Engineer: The target is a DUF4332 domain-containing protein from Bacteroidota, possibly just one domain of it: MTGKTTIQEVLLFPQMKPENVQKKDSAERYTEIGVPTEWVEPLQKLGYDMVDKLKGLNPNKLHQDLCGYNKKNKLGLANPTKEMVEQWCLDPWD

The starting binder is a nanobody, numbered sequentially like the target: QVQLQESGGGSVQAGGSLTLSCAASGYTSSILYLGWFRQAPGKENEGVAAIMTLPGSPTYADSVKGRFTISRDNAKDTVYLRMNSLKPEDTAIYYCASKGFDRNRDEWIRYWGQGTQVTVSS

Folding the sequences together gives this model.
């Protein structure tokens, strides 16, 4: 692990973006819970840049937001099912 | 409405084994998760093990990993908790719990069983 964070990429250290210094989860964190790869970026742009931010959300509202985002931005993606979005929002311990 | 009925509790000596069962009935198609929580006297309720209705790995509390195994029989809407290598600190009331999203009420819904006592003697 590097002893400092820079804008340069290193194999052992998290990548930081210069203008934001904000971290977001890797795409693999999302696909592990069943998010299709093409939906990772839309989720992050909608403000869910960490998988934990999905937990406990109202899945009806999130589903509507995703379908609306798809249409508004003409992405042409397959909309997730309500069941899929319920799974993404499930917090088993809470 | 979902009803949960636990069974299989009892008393055992330390190092022993028990298997708990939880049968779900009612509107079970809404269940996304079945799991076990426990509460020892004077302590907070804690999660023990959980299994999703969709494929995936079960989840366990660190204190039970390697000793407890959760499994599900989808044909019977039943979840099992096999508890091996029991310790006195596992003594608690064990509750089956379900969680799902009720689209008509627009809310997360959790149901609880009535609990089954597990007592582990040293």
């Amino acid at each position: 692990m590097t002893g400092k964070t820079t804008i340069q990429e290193v194999l052992l250290f998290p990548q930081m973006k210069p203008e934001n210094v904000q971290k977001k989860d890797s795409a693999e964190r999302y696909t592990e819970i069943g998010v299709p790869t093409e939906w990772v970026e839309p989720l992050q742009k909608l403000g869910y840049d960490m998988v934990d931010k999905l937990k406990g959300l109202n899945p009806n509202k999130l589903h509507q937001d995703l379908c609306g985002y798809n249409k508004k931005n003409k992405l042409g993606l397959a909309n997730p099912t309500k069941e899929m979005v319920e799974q993404w929002c499930l917090d088993p311990w809470d | 409405q979902v009803q949960l009925q636990e069974s299989g509790g009892g008393s055992v000596q330390a190092g022993g084994s028990l298997t708990l069962s939880c049968a779900a009935s009612g509107y079970t198609s809404s269940i996304l998760y079945l799991g076990w929580f426990r509460q020892a006297p004077g302590k907070e309720n804690e999660g023990v093990a959980a299994i999703m209705t969709l494929p995936g790995s079960p989840t366990y509390a660190d204190s039970v990993k390697g000793r407890f195994t959760i499994s599900r029989d989808n044909a019977k809407d039943t979840v099992y908790l096999r508890m091996n290598s029991l310790k006195p600190e596992d003594t608690a009331i064990y509750y089956c719990a379900s969680k799902g999203f009720d689209r008509n009420r627009d809310e997360w819904i959790r149901y609880w069983g009535q609990g089954t006592q597990v007592t582990v003697s040293s």

Analyst: All structures and outcomes here come from computation, not from experiment.

Engineer: Is W108Y likely to hurt the interaction with the target?

Analyst: No, it is predicted to help, so this design becomes the parent sequence. In CDR3, tyrosine keeps tryptophan's contacts with the target's Pro59, Glu86, Cys89 and Leu90. It trades a hydrogen bond to the target's Leu57 backbone for bonds to the Glu86 and Leu90 backbones, which may anchor the ring better.

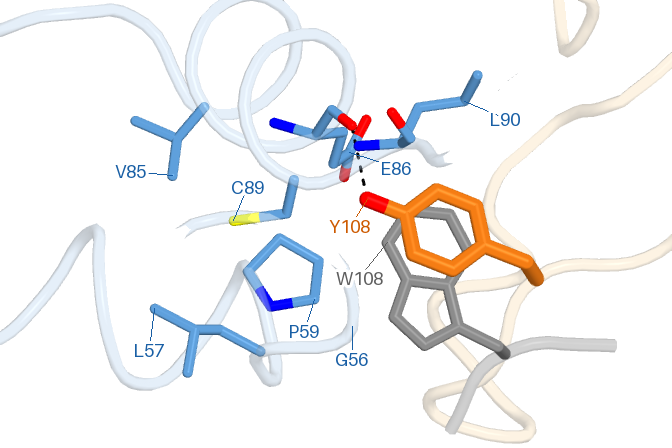
W108Y beside target Pro59, Glu86, Cys89 and Leu90, with the old side chain gray, the new one orange and target residues blue. Throughout, dashed lines are the polar contacts of just the one model drawn; the text counts only contacts that most of the models share.

Engineer: How does S57R+Y108F compare with the parent sequence?

Analyst: It probably underperforms. In CDR2, Arg57 replaces a backbone hydrogen bond to the target's Glu32 with a salt bridge. Phe108, lacking a hydroxyl, loses the bonds to the target's Glu86 and Leu90. That loss is a plausible cause, but neither edit is isolated.

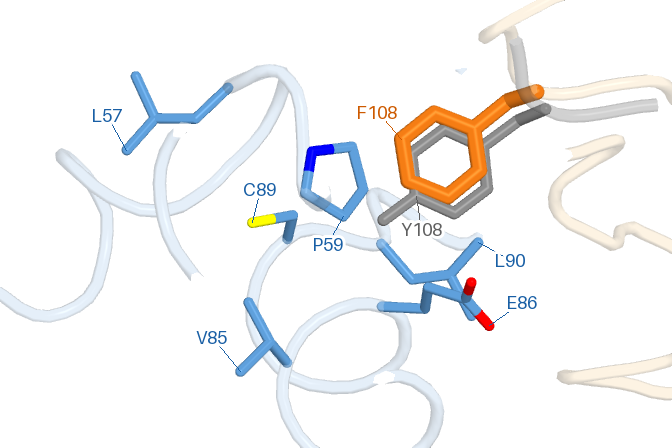
Y108F near target Pro59, Glu86, Cys89 and Leu90.

Engineer: If D106Y were the only difference, would binding stay the same?

Analyst: No, it is predicted to decrease. Asp106 in CDR3 hydrogen-bonds to the target's Asn58, whereas tyrosine just rests against Asn60. The binder's Tyr108 also loses touch with target Pro59, so a bulky ring seems to unsettle this polar spot.

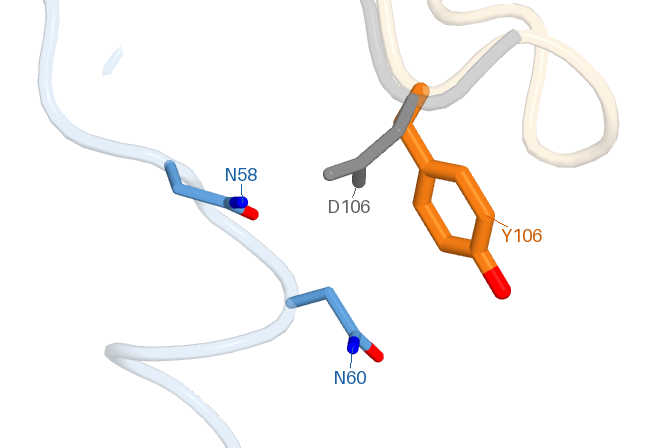
D106Y with target Asn58 and Asn60.

Engineer: Any binding penalty from M52V+P55N?

Analyst: Yes, a penalty is predicted. In CDR2, the shorter Val52 still meets the target's Gln87 but no longer reaches Leu90. Asn55 bonds to the target's Glu32 backbone, while proline's backbone bond to Gln87 disappears. The binder's Leu32 and Leu54 also lose contacts. Thinner packing may be responsible, through either edit or both.

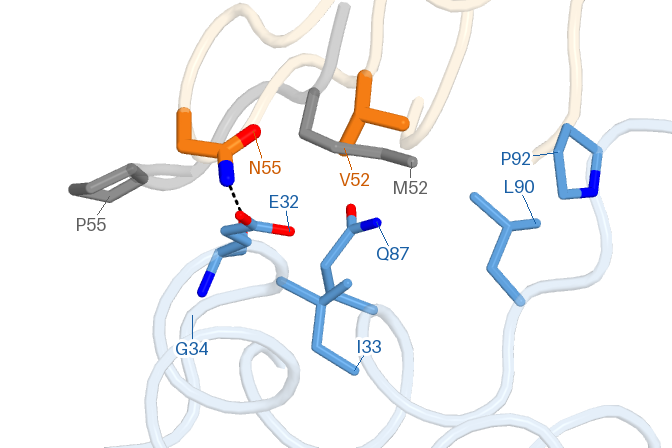
M52V+P55N near target Glu32, Gln87 and Leu90.

Engineer: P55V: keep or toss, binding-wise?

Analyst: Either, since predicted binding is about the same, and the parent sequence stays. Valine gives up the backbone hydrogen bond to the target's Gln87 and settles against Gly34, apparently an even trade.

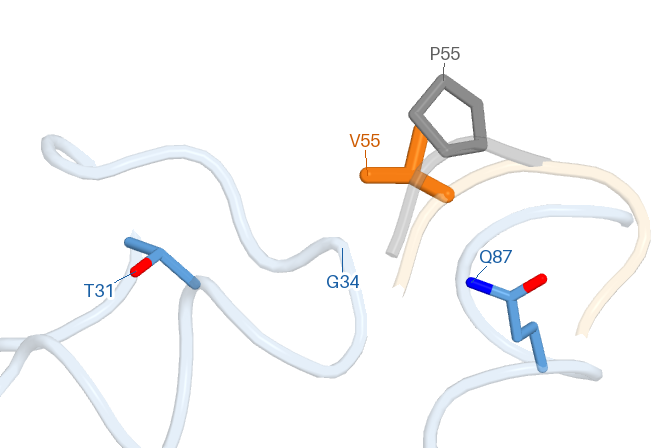
P55V with target Thr31, Gly34 and Gln87.

Engineer: Might the F101N variant be expected to bind more poorly?

Analyst: Yes, far poorer binding is expected. Phe101 in CDR3 lies against the target's Pro59 and Glu86. Asparagine hydrogen-bonds to Glu86 but leaves Pro59, and the binder's Met52, Lys99 and Arg103 lose contacts too. A small polar group seems a poor substitute for the ring's broad nonpolar face.

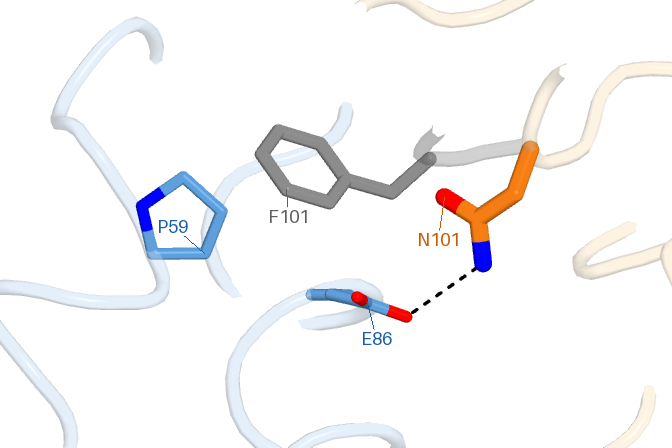
F101N with target Pro59 and Glu86.

Engineer: Is L32P likely to hurt the interaction?

Analyst: Yes, it likely does. Leu32 in CDR1 nestles against the target's Glu83, Glu86 and Leu90, while proline only grazes Gln87 and Leu90. The binder's Tyr108 also loses its bond to the Leu90 backbone. Although the binder's Arg103 gains a salt bridge with target Glu83, leucine's reach appears to matter more.

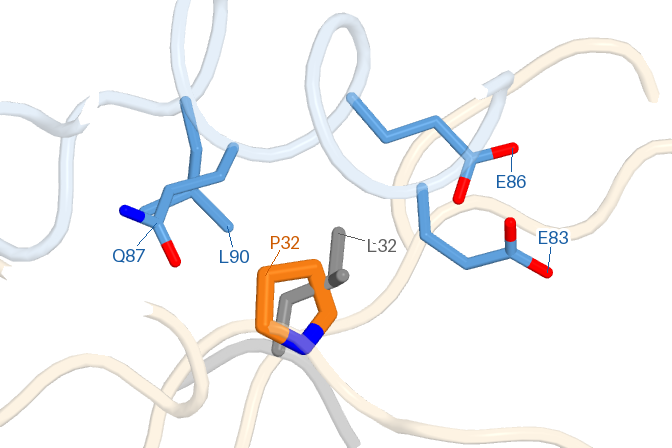
L32P among target Glu83, Glu86, Gln87 and Leu90.

Engineer: How does F101K measure up against the parent sequence?

Analyst: It probably underperforms by a wide margin. Lysine forms a salt bridge with the target's Glu86, but the binder's Arg103 loses its own, and the contact with target Pro59 goes. As with asparagine, pairing with Glu86 doesn't seem to repay the loss of the ring.

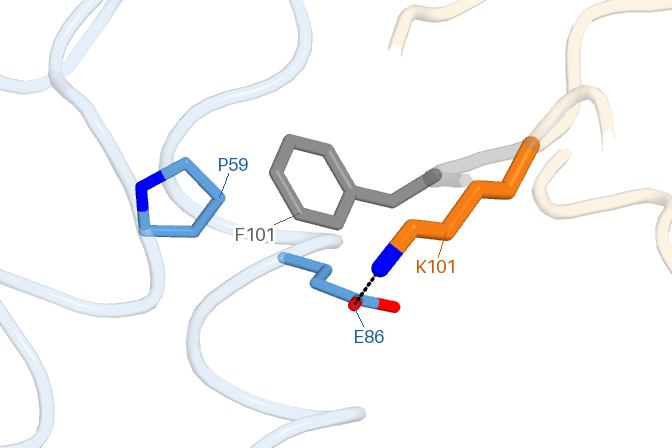
F101K with target Pro59 and Glu86.

Engineer: With Y33I as the only change, would binding remain the same?

Analyst: No, it is predicted to increase, making this the new parent sequence. In CDR1, isoleucine keeps tyrosine's contacts with the target's Leu90 and Pro92 but drops the hydrogen bond to the Pro92 backbone. The binder's Met52 shifts from target Leu90 to target Ile33. A compact aliphatic side chain may suit this nonpolar patch, though the contacts don't fully explain the gain.

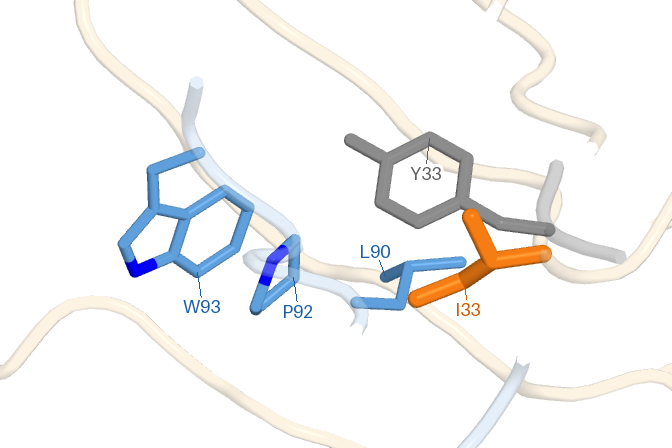
Y33I beside target Leu90, Pro92 and Trp93.

Engineer: Does I33Y+L34M carry a binding penalty?

Analyst: Yes, a predicted one. Tyrosine returns to binder position 33 and regains its bond to the target's Pro92 backbone, while neither leucine nor methionine at 34 steadily contacts the target. The result fits a preference for isoleucine, but L34M may contribute.

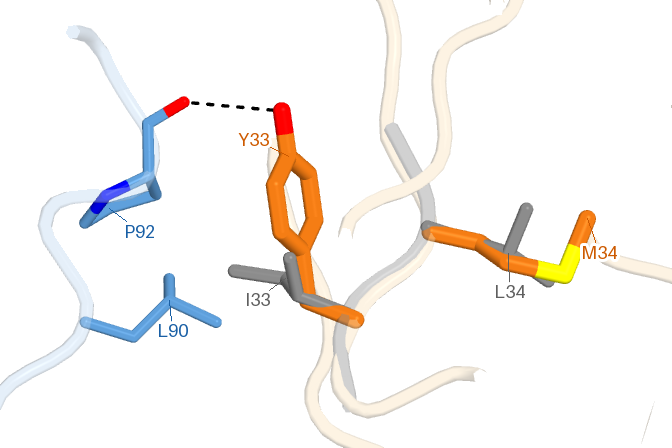
I33Y+L34M near target Leu90 and Pro92.

Engineer: For binding, should we keep or toss T53L?

Analyst: Either; predicted binding hardly moves, so the parent sequence stands. Threonine and leucine alike only brush the target's Gln87 from CDR2. The binder's Leu54 loses its backbone bond to Gln87, at no evident cost.

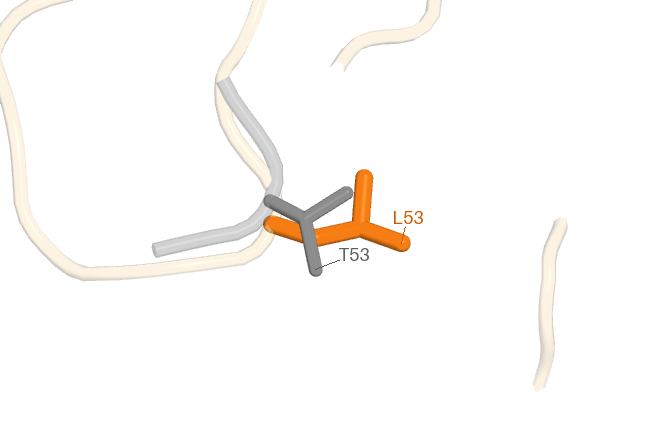
T53L, with no target residue close enough to be drawn.

Engineer: Would you expect L54Y to bind more poorly?

Analyst: No, predicted binding is similar, and Leu54 stays. Tyrosine preserves this CDR2 position's contacts with the target's Glu83 and Gln87, including the backbone hydrogen bond, but loses Met84. The larger ring seems tolerated without adding anything.

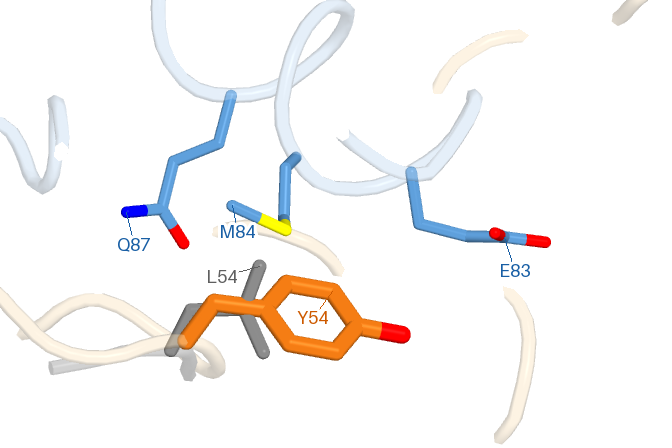
L54Y with target Glu83, Met84 and Gln87.

Engineer: Is M52L+P55V likely to harm the interaction?

Analyst: No, it is predicted to help, and both edits enter the parent sequence. Leu52 keeps methionine's contacts with the target's Ile33 and Gln87. Val55 spreads over target Glu32, Ile33 and Gly34, and the backbone bond to Gln87 passes from binder position 55 to Thr53. P55V alone was neutral in an earlier parent sequence, so the gain could reflect Leu52, the pairing or the changed background.

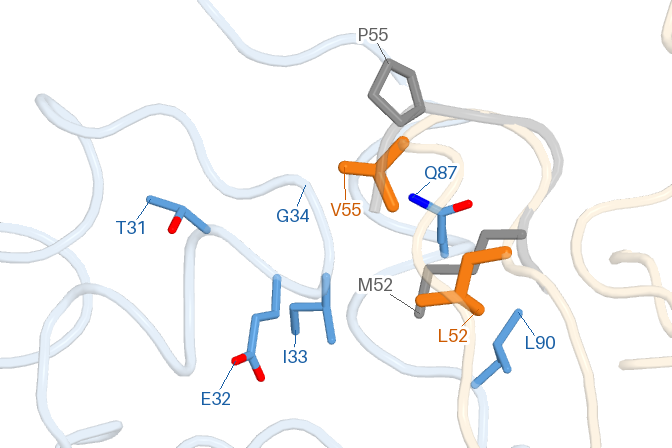
M52L+P55V near target Glu32, Ile33, Gly34 and Gln87.

Engineer: How does S57F fare against the parent sequence?

Analyst: It probably matches it, and isn't carried forward. Serine's hydrogen bond to the target's Glu32 backbone gives way to a ring leaning on that residue, and the binder's Thr53 loses its bond to target Gln87. The added packing may offset those losses.

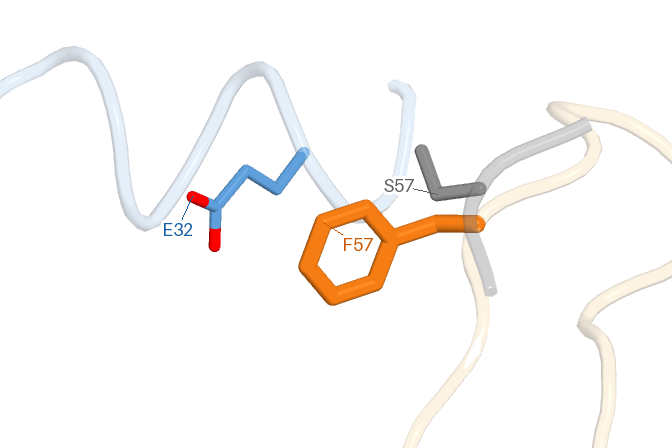
S57F with target Glu32.

Engineer: If only K99Y differed, would binding be unchanged?

Analyst: No, it is predicted to fall sharply. Lys99 in CDR3 touches the target's Leu90 and hydrogen-bonds to the backbones of Asp91 and Asp94. Tyrosine keeps just the Leu90 contact, and the binder's Arg110 loses its bond to Asp94 too. Lysine's flexible, positively charged side chain seems well matched to this acidic tail.

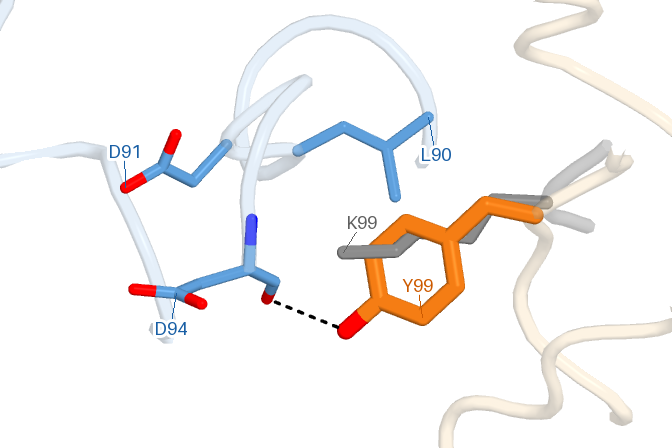
K99Y with target Leu90, Asp91 and Asp94.

Engineer: Any penalty from D106N?

Analyst: None is predicted, and no bonus either, so Asp106 stays. Asparagine retains the hydrogen bond to the target's Asn58. Set beside the tyrosine result, this suggests that a small hydrogen-bonding side chain matters here more than charge.

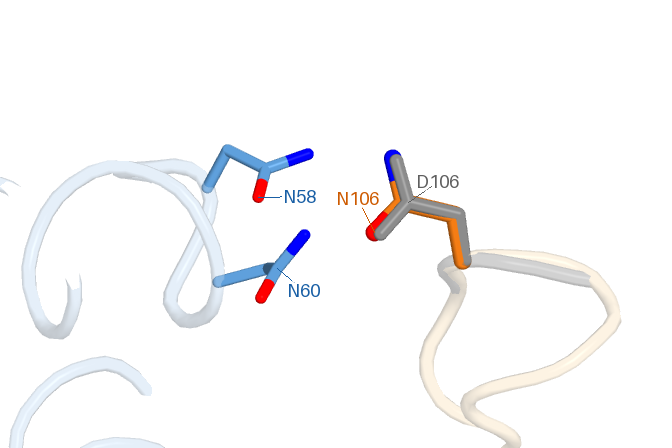
D106N with target Asn58 and Asn60.

Engineer: Which design is best overall?

Analyst: The one carrying Y33I+M52L+P55V+W108Y, with a confidently modelled interface and far better predicted binding than the start: QVQLQESGGGSVQAGGSLTLSCAASGYTSSILILGWFRQAPGKENEGVAAILTLVGSPTYADSVKGRFTISRDNAKDTVYLRMNSLKPEDTAIYYCASKGFDRNRDEYIRYWGQGTQVTVSS

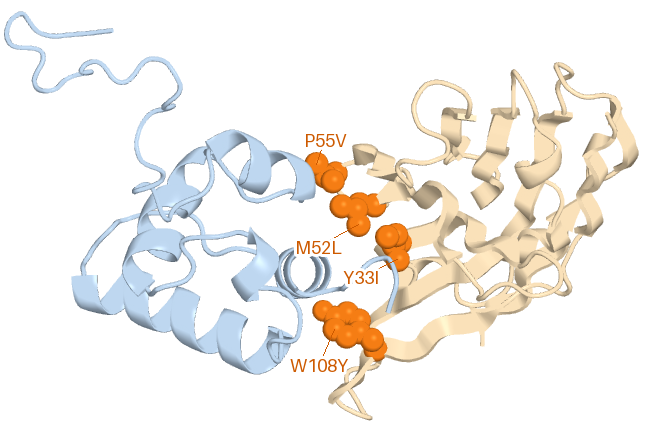
The final complex, with the target pale blue, the binder pale orange and side chains that differ from the start as orange spheres.

Engineer: What does this target want from a binder?

Analyst: The predictions favor close packing around the target's Pro59, Glu86 and Leu90, with hydrogen bonds to the backbone nearby. On the binder, that means Phe101's nonpolar ring, Tyr108's ring and hydroxyl, and aliphatic Leu32 and Ile33. The target's acidic tail suits the binder's Lys99 and Arg110, while its Asn58 suits aspartate or asparagine at 106.

In CDR2, Leu52 and Val55 together are favored against the target's Glu32 to Gly34 stretch and Gln87, and positions 53, 54 and 57 appear more forgiving. The binder's Phe37, Ala50 and Thr59 cradle target Trp93, and its Arg103 pairs with target Glu83 and Glu86, though no edit tests these positions.

The predictions argue against proline at binder position 32, tyrosine at 99 or 106, and above all against giving up Lys99's backbone bonds or trading Phe101's ring for a polar link to the target's Glu86.